A binder at this site on a TetR family transcriptional regulator has to satisfy two kinds of chemistry at once. Helices and neighboring loops present aromatic and aliphatic groups that favor burial, beside charged and polar groups that need hydrogen-bond partners when water is displaced. The binder here is a nanobody.

Target sequence: MSETIEKASPSKSGDGPGSEHYARLLQGMAHAVAAKGYAETTIADIVREAAVSRRTFYEHFSTKTECLIALYEAASRLALQAVSEAFDPAQPWHAQVEHAMTAYFDYLAQDPVLLRTLFVEILGLGLPGLAVRRRVNDEIANFIQAAINSSGNGDAEGPAVHLTNQMAMTVVGGINELVLQAIEQNRAGDLRELVEPATRLVRAVAAESRR

Starting nanobody: QVQLVESGGGLVQAGGSLRLSCAVSGRTLFLGSMGWFRQAPGKEREFVAGIGRKDGSTYVADSAKGRFTISRDNAKNSVYLQMDSLKPEDTALYYCAAILSSSADLMKNKYQINYWGQGTQVTVSS

Computed backbone of the complex, before any changes:
Amino acid sequence: MSETIEKASPSKSGDGPGSEHYARLLQGMAHAVAAKGYAETTIADIVREAAVSRRTFYEHFSTKTECLIALYEAASRLALQAVSEAFDPAQPWHAQVEHAMTAYFDYLAQDPVLLRTLFVEILGLGLPGLAVRRRVNDEIANFIQAAINSSGNGDAEGPAVHLTNQMAMTVVGGINELVLQAIEQNRAGDLRELVEPATRLVRAVAAESRR
Amino acid sequence: QVQLVESGGGLVQAGGSLRLSCAVSGRTLFLGSMGWFRQAPGKEREFVAGIGRKDGSTYVADSAKGRFTISRDNAKNSVYLQMDSLKPEDTALYYCAAILSSSADLMKNKYQINYWGQGTQVTVSS
């Protein structure tokens, strides 16, 4: 269940035990939050789940808020990486959208322990959490815009797609709401079912943005 | 499928210069920022310099300011680290690094790095 966070660790490049402990702390935070929510999670819970000491926690983080934000950033970075690796520059934009959505929802379904952090608890952290979430959403929107606008039409006729940044952000908001609704309805096990409606949303918005 | 390949390391006398190169291949469209880290034996990997691929903004660690310059060649998909006035304490394995974010400031945090190269050794003799 922790393979996603292990991929976030630089320890595989020989950075040493600090990177290994960092990954375990993020995994511990994810499990504690998934079990009892951020407000009820203590540093003792995190270090118990991570099998490290409180001293090790404080070597990396000053507060549990910093740890949750680091987890959010790591999980978000890996989601974007998974989607970017599904990009095939030889494919037309409409196929790119389906491949990207498939990769994204496969990533989310792979490690559902992360969903509460990614979509629920980050909202409750006040200004620091909102700032991080806004930056991550901007990065995703920039990615969607670049992926679609760099792709050709394939066999379709007409002008090339030109998605604006504002409409890319609208897509991000719509997809986030679909995931949040699924979590609220206890359908987190069914996230791959969101590929179809999310793909339709992105395609519809992109098609409207033709120049 | 992003690959980062460093070159240009070697042995150099104190006060000398080296130029490191990082060739980037694969699915590079989404790489927003690139840079360099280094790791001396027994020490943690530390940030050296970063550059944004779109805006060319640069950030250089305090230990390297005035001596190291980062630059890019988008046509060759390459990033360079010019190292001047080298000191023995600059001896380390130098890694090319890349992130998907256009915010080059995020390069300072090694845990934000998406892709790492294999490293090139720089040895500065006294």

All structures and binding effects below come from computation rather than measurement. Numbering is sequential along each chain, without an antibody scheme, and residues belong to the nanobody unless assigned to the target. Each variant is compared with the parent sequence, the best design up to that point.

## Variant 1

Arg27 in CDR1 lies against target Phe87 and hydrogen-bonds to its backbone, while Tyr115 in CDR3 rests on target Gln81 and bonds to Glu85. What does R27T/Y115Q do?

Prediction: It is expected to hurt greatly. No reliable binding pose emerges. Both shorter side chains may fail to reach their partners, but their effects cannot be separated.

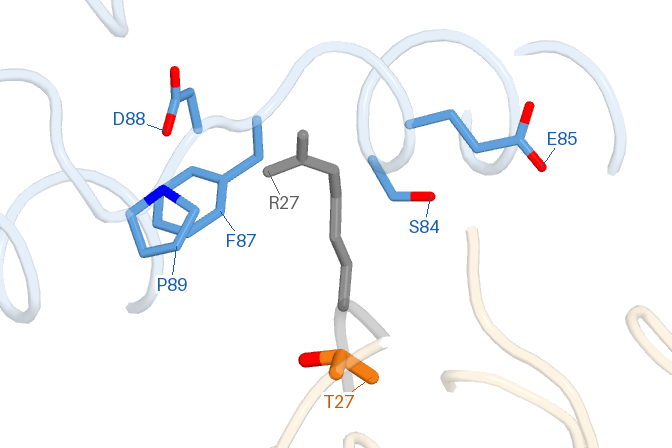
R27T overlaid on the parent pose near target Glu85 and Phe87, with the old side chain gray, the new one orange and target residues blue. Only one of the repeated predictions is pictured each time, with dashes for its possible hydrogen bonds; the discussion ignores those that don't recur across predictions.

## Variant 2

Leu29 in CDR1 also touches target Phe87. How does L29Q fare?

Prediction: The replacement is expected to help, and it enters the parent sequence. Gln29 keeps that contact, while Phe30 loses target Ser84. An amide may suit a partly exposed position, though the contacts show no clear gain.

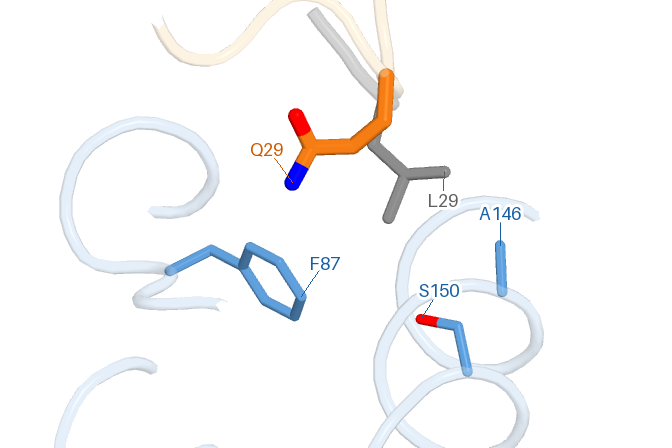
L29Q beside target Phe87, Ala146 and Ser150.

## Variant 3

Lys110 in CDR3 only grazes target Pro10 and Asp15. What follows from K110P?

Prediction: This is expected to hurt. Pro110 makes no lasting target contact. A weak attraction to target Asp15 may be lost, or proline may constrain the loop.

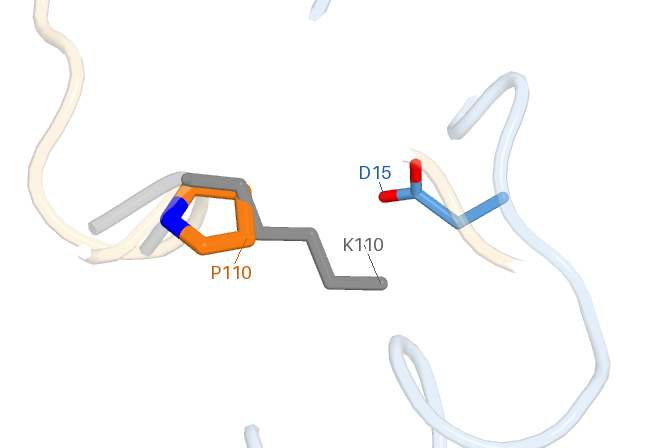
K110P near target Asp15.

## Variant 4

In CDR3, Ser103 brushes target Arg135 and Glu139. Tyr111 nestles against target Pro10, Ser19 and Tyr22, its backbone bonding to target Arg77. What happens with S103N/Y111Q?

Prediction: The pair is expected to hurt badly, leaving no dependable pose. Loss of the aromatic ring is a plausible cause, although Asn103 may contribute.

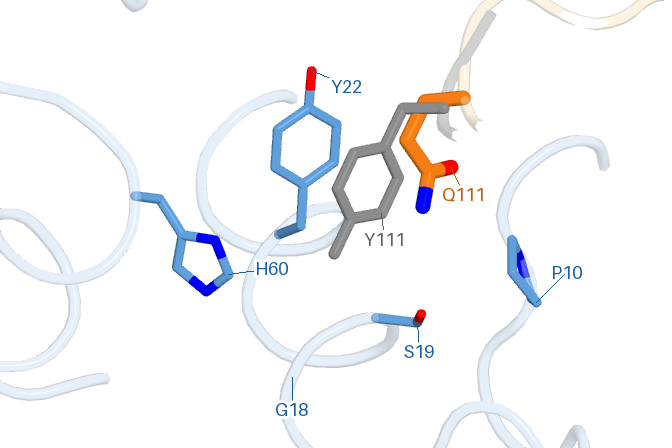
Y111Q with target Pro10, Ser19 and Tyr22.

## Variant 5

Leu100 in CDR3 contacts target Leu80, Gln81 and Ser84, and the Ile113 backbone bonds to target Arg77. What is the effect of L100Y/I113V?

Prediction: Together they are expected to hurt. Tyr100 retains only target Leu80, and Val113 scarcely reaches target Arg77. Arg27 and Gln112 gain hydrogen bonds, but Asn114 and Tyr115 lose theirs to target Gln81 and Glu85, suggesting that the altered shapes shift CDR3.

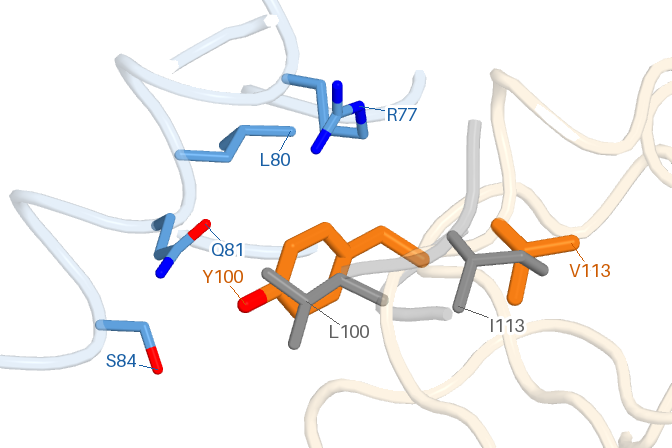
L100Y/I113V with target Arg77, Leu80, Gln81 and Ser84.

## Variant 6

Gln112 lightly touches target Glu73, Ala74 and Arg77, while Tyr115 engages target Gln81 and Glu85. How does Q112R/Y115N compare?

Prediction: It is expected to hurt severely, and the complex cannot be placed with confidence. Asparagine probably cannot match tyrosine's reach, and arginine might be repelled by target Arg77.

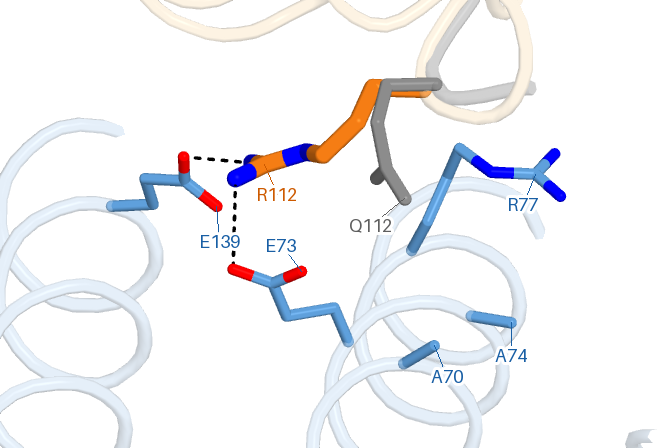
Q112R near target Glu73, Ala74 and Arg77.

## Variant 7

Ser102 has no steady partner, Ser103 skims target Arg135 and Glu139, and Tyr111 covers target Pro10, Ser19 and Tyr22. What does S102R/S103R/Y111V do?

Prediction: These replacements are expected to hurt greatly. No convincing pose remains, perhaps because the ring is gone or because adjacent arginines crowd the loop.

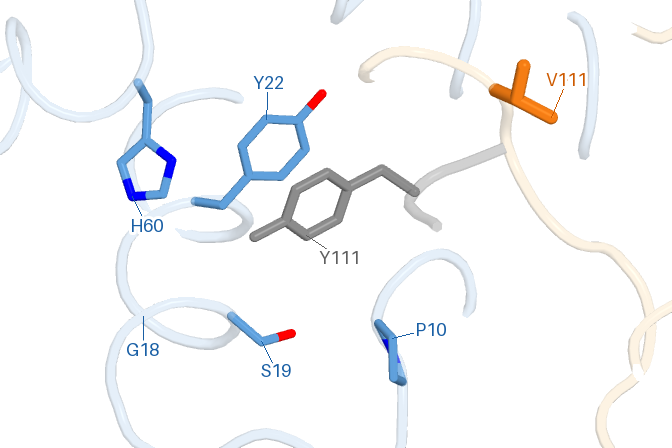
Y111V overlaid on the parent pose near target Pro10, Ser19 and Tyr22.

## Variant 8

Phe30 in CDR1 sits against target Phe87, Phe143, Ala146 and Ala147, and Ser101 hydrogen-bonds to target Glu139. What comes of F30V/S101D?

Prediction: The combination is expected to hurt sharply, with no trustworthy pose. Valine likely covers less of the hydrophobic patch, and aspartate lacks serine's small hydrogen-bond donor. Either could be responsible.

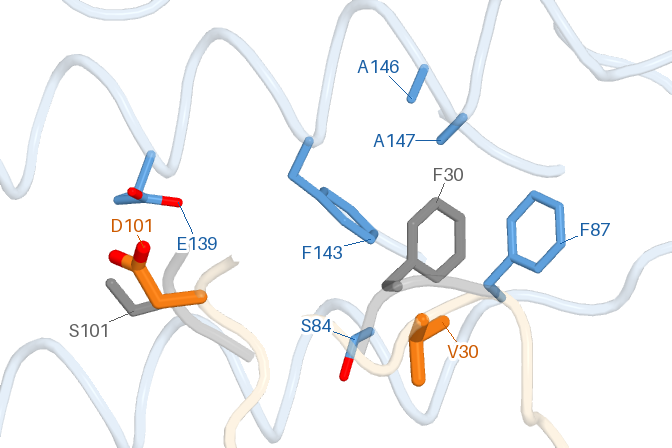
F30V/S101D overlaid on the parent pose near target Phe87, Glu139 and Phe143.

## Variant 9

Ser101 bonds to target Glu139, and Tyr111 leans on the patch around target Tyr22. What if both become lysine, in S101K/Y111K?

Prediction: This is expected to hurt badly, and no pose is well supported. Lysine complements glutamate in charge, but it may be too long at 101, and it offers no flat ring at 111.

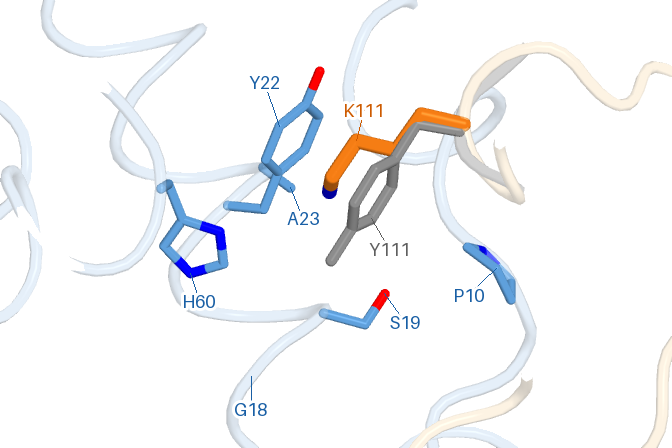
Y111K overlaid on the parent pose near target Pro10, Ser19 and Tyr22.

## Variant 10

Leu100 meets target Leu80, Gln81 and Ser84, Tyr111 meets target Tyr22, and the backbones of Tyr111 and Ile113 bond to target Arg77. How does L100S/Y111R/I113P fare?

Prediction: The trio is expected to hurt severely. Without a reliable pose, lost nonpolar packing and a backbone distorted by proline both remain possible explanations.

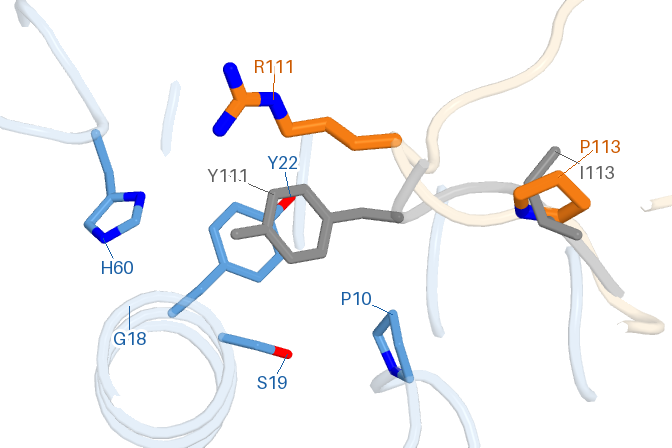
Y111R/I113P overlaid on the parent pose near target Pro10, Ser19 and Tyr22.

## Variant 11

Gly52 in CDR2 has no steady target contact, and Lys110 just reaches target Pro10 and Asp15. What is the effect of G52N/K110P?

Prediction: The pair is expected to help, and both join the parent sequence. Neither new residue holds a target contact. Arg27, Phe30 and Ile99 gain packing against target Glu85, Ser84 and Arg77, respectively, while Arg27 and Tyr111 each lose a hydrogen bond and Leu106 leaves target Arg135. Since K110P alone is unfavorable, Asn52 appears to make the difference, perhaps by reshaping the loops.

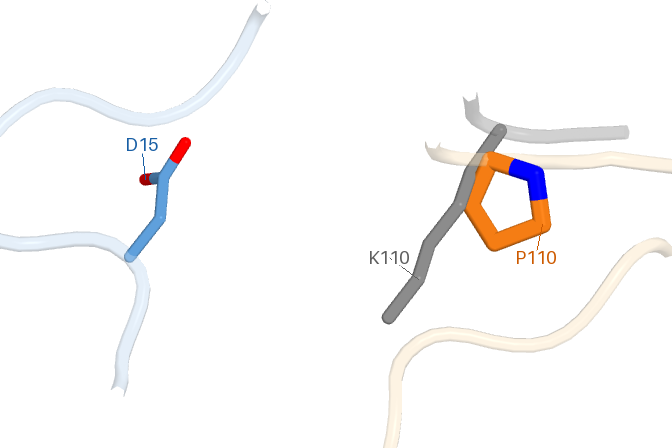
K110P beside target Asp15.

## Variant 12

Gly32 and Ser33 in CDR1 lack steady target partners. Gln112 now hydrogen-bonds to target Tyr22, Arg77 and the Ala70 backbone, and touches target Ala74. What does G32Q/S33N/Q112M do?

Prediction: It is expected to help, and all three replacements are carried forward. Met112 lies along target Ala70, Glu73 and Ala74, keeping its backbone bond to target Arg77, although the three packing contacts just gained disappear. A flexible nonpolar chain may suit this helix face. Gln32 and Asn33 make no steady contact but could contribute indirectly.

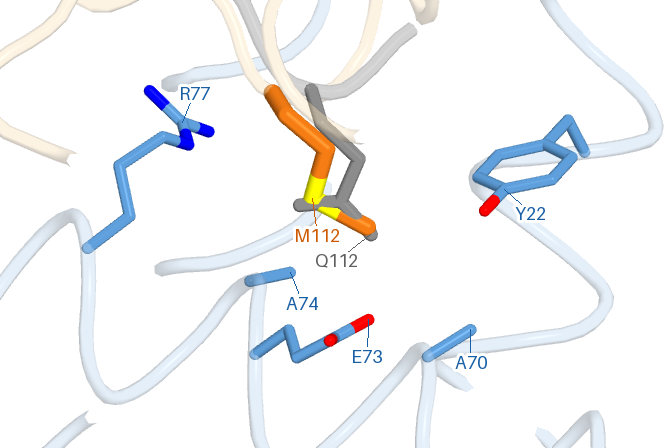
Q112M with target Ala70, Glu73, Ala74 and Arg77.

## Variant 13

Phe30 still contacts target Phe87, Phe143, Ala146 and Ala147. What happens when F30Y adds a hydroxyl?

Prediction: The addition is expected to hurt. Tyr30 keeps only target Phe143 and Ala147, suggesting that this nonpolar patch fits an unsubstituted ring better.

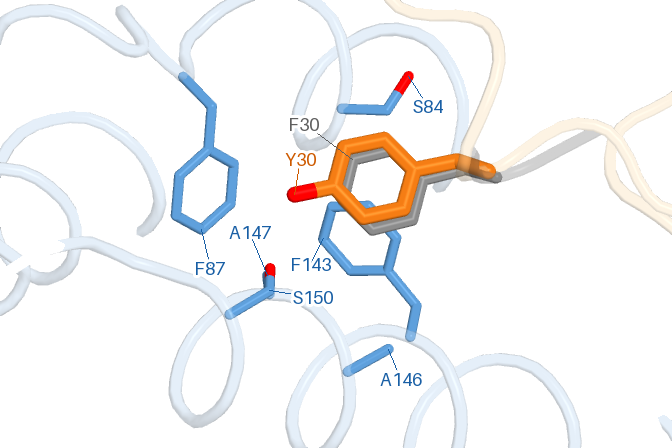
F30Y against target Phe87, Phe143, Ala146 and Ala147.

## Variant 14

Pro110 has no lasting target contact, whereas Tyr115 engages target Gln81 and Glu85. How does P110F/Y115S compare?

Prediction: This variant is expected to hurt greatly. Phe110 reaches target Pro10, but Ser115 holds neither former partner, and Ser103 loses target Arg135. The missing tyrosine probably outweighs the new packing, consistent with the earlier variants at 115.

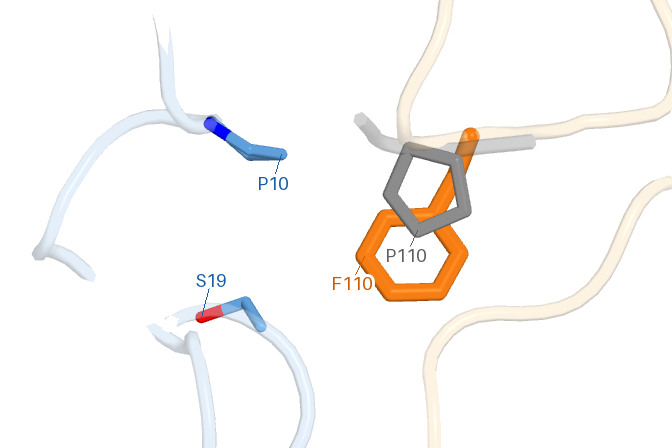
P110F near target Pro10 and Ser19.

## Variant 15

Ser101 now bonds to target Arg135 and Glu139. Asn114 touches target Arg77 and bonds to Gln81, and Tyr115 bonds to target Glu85. What follows from S101K/N114H/Y115T?

Prediction: The set is expected to hurt badly, and no credible pose results. Hydrogen bonds depend on distance and direction, which any of these replacements could upset.

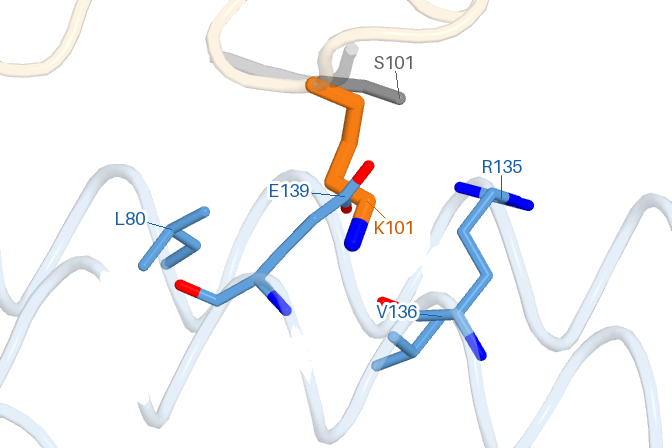
S101K overlaid on the parent pose near target Arg135 and Glu139.

## Variant 16

Tyr111 now bonds to the backbone of target Gly18 and rests on target Ser19 and Tyr22. What does Y111W do?

Prediction: The larger ring is expected to hurt. Trp111 touches target Ala8, Ser9, Pro10, Tyr22 and Ala23, and its backbone bonds to target Arg77. However, the bond to target Gly18 disappears and, among other shifts, Met112 loses target Ala70. Tyrosine's particular fit seems to matter more than broader coverage.

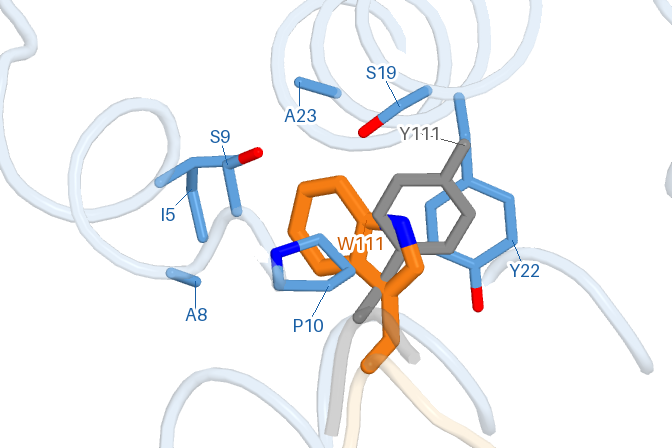
Y111W among target Ala8, Ser9, Pro10, Tyr22 and Ala23.

## Variant 17

Leu100 lies against target Leu80 and Gln81, and Ser103 against target Arg135. What comes of L100A/S103N?

Prediction: These replacements are expected to hurt sharply, leaving the pose uncertain. Alanine may leave a gap where leucine fits, but Asn103 cannot be ruled out.

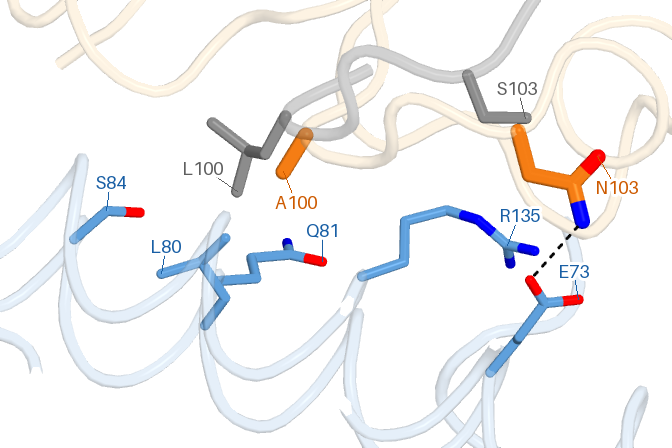
L100A/S103N with target Leu80, Gln81 and Arg135.

## Variant 18

Leu100 contacts target Leu80 and Gln81, Tyr111 target Gly18, Ser19 and Tyr22, and Asn114 target Arg77 and Gln81. How does L100F/Y111N/N114S fare?

Prediction: It is expected to hurt severely, with no dependable pose. A different shape at 100, a missing ring at 111 and shorter reach at 114 could each disturb CDR3.

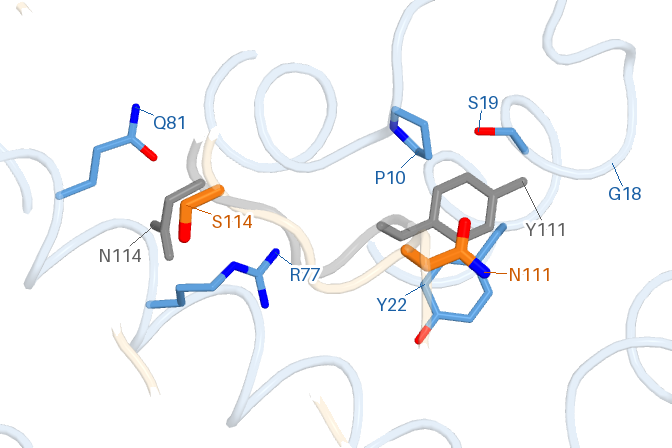
Y111N/N114S with target Ser19, Tyr22, Arg77 and Gln81.

## What the target favors

The best design carries L29Q/G32Q/S33N/G52N/K110P/Q112M. Together these are expected to help greatly relative to the start, and the modelled interface is moderately confident.

Final sequence: QVQLVESGGGLVQAGGSLRLSCAVSGRTQFLQNMGWFRQAPGKEREFVAGINRKDGSTYVADSAKGRFTISRDNAKNSVYLQMDSLKPEDTALYYCAAILSSSADLMKNPYMINYWGQGTQVTVSS

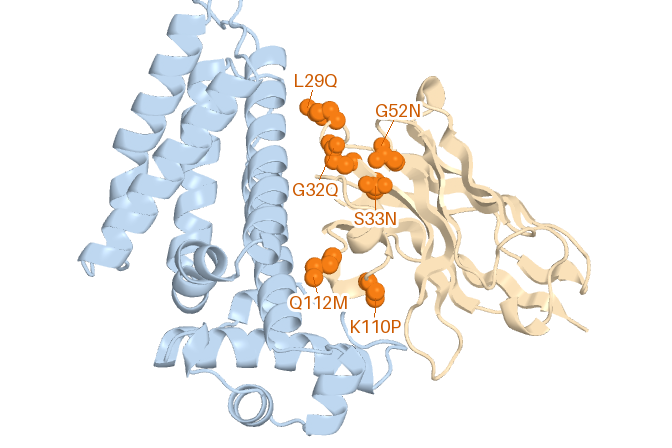
The final complex, with the target pale blue, the nanobody pale orange and side chains that differ from the start as orange spheres.

The predictions favor phenylalanine at 30 on the hydrophobic patch around target Phe87 and Phe143, and tyrosine at 111 beside target Ser19 and Tyr22. Even close aromatic substitutes are expected to hurt. Glutamine is preferred to leucine at 29.

With less certainty, because the replacements come in groups, they favor leucine at 100 against target Leu80, methionine at 112 along target Ala70 and Ala74, and asparagine at 52 accompanying Pro110. The polar surface appears best served by a small hydroxyl at 101 for target Arg135 and Glu139, backbone bonds from 112 and 113 to target Arg77, and Asn114 and Tyr115 for target Gln81 and Glu85. The predictions argue against removing the rings at 30, 111 or 115, resizing Leu100, or putting larger or charged side chains at 101 to 103.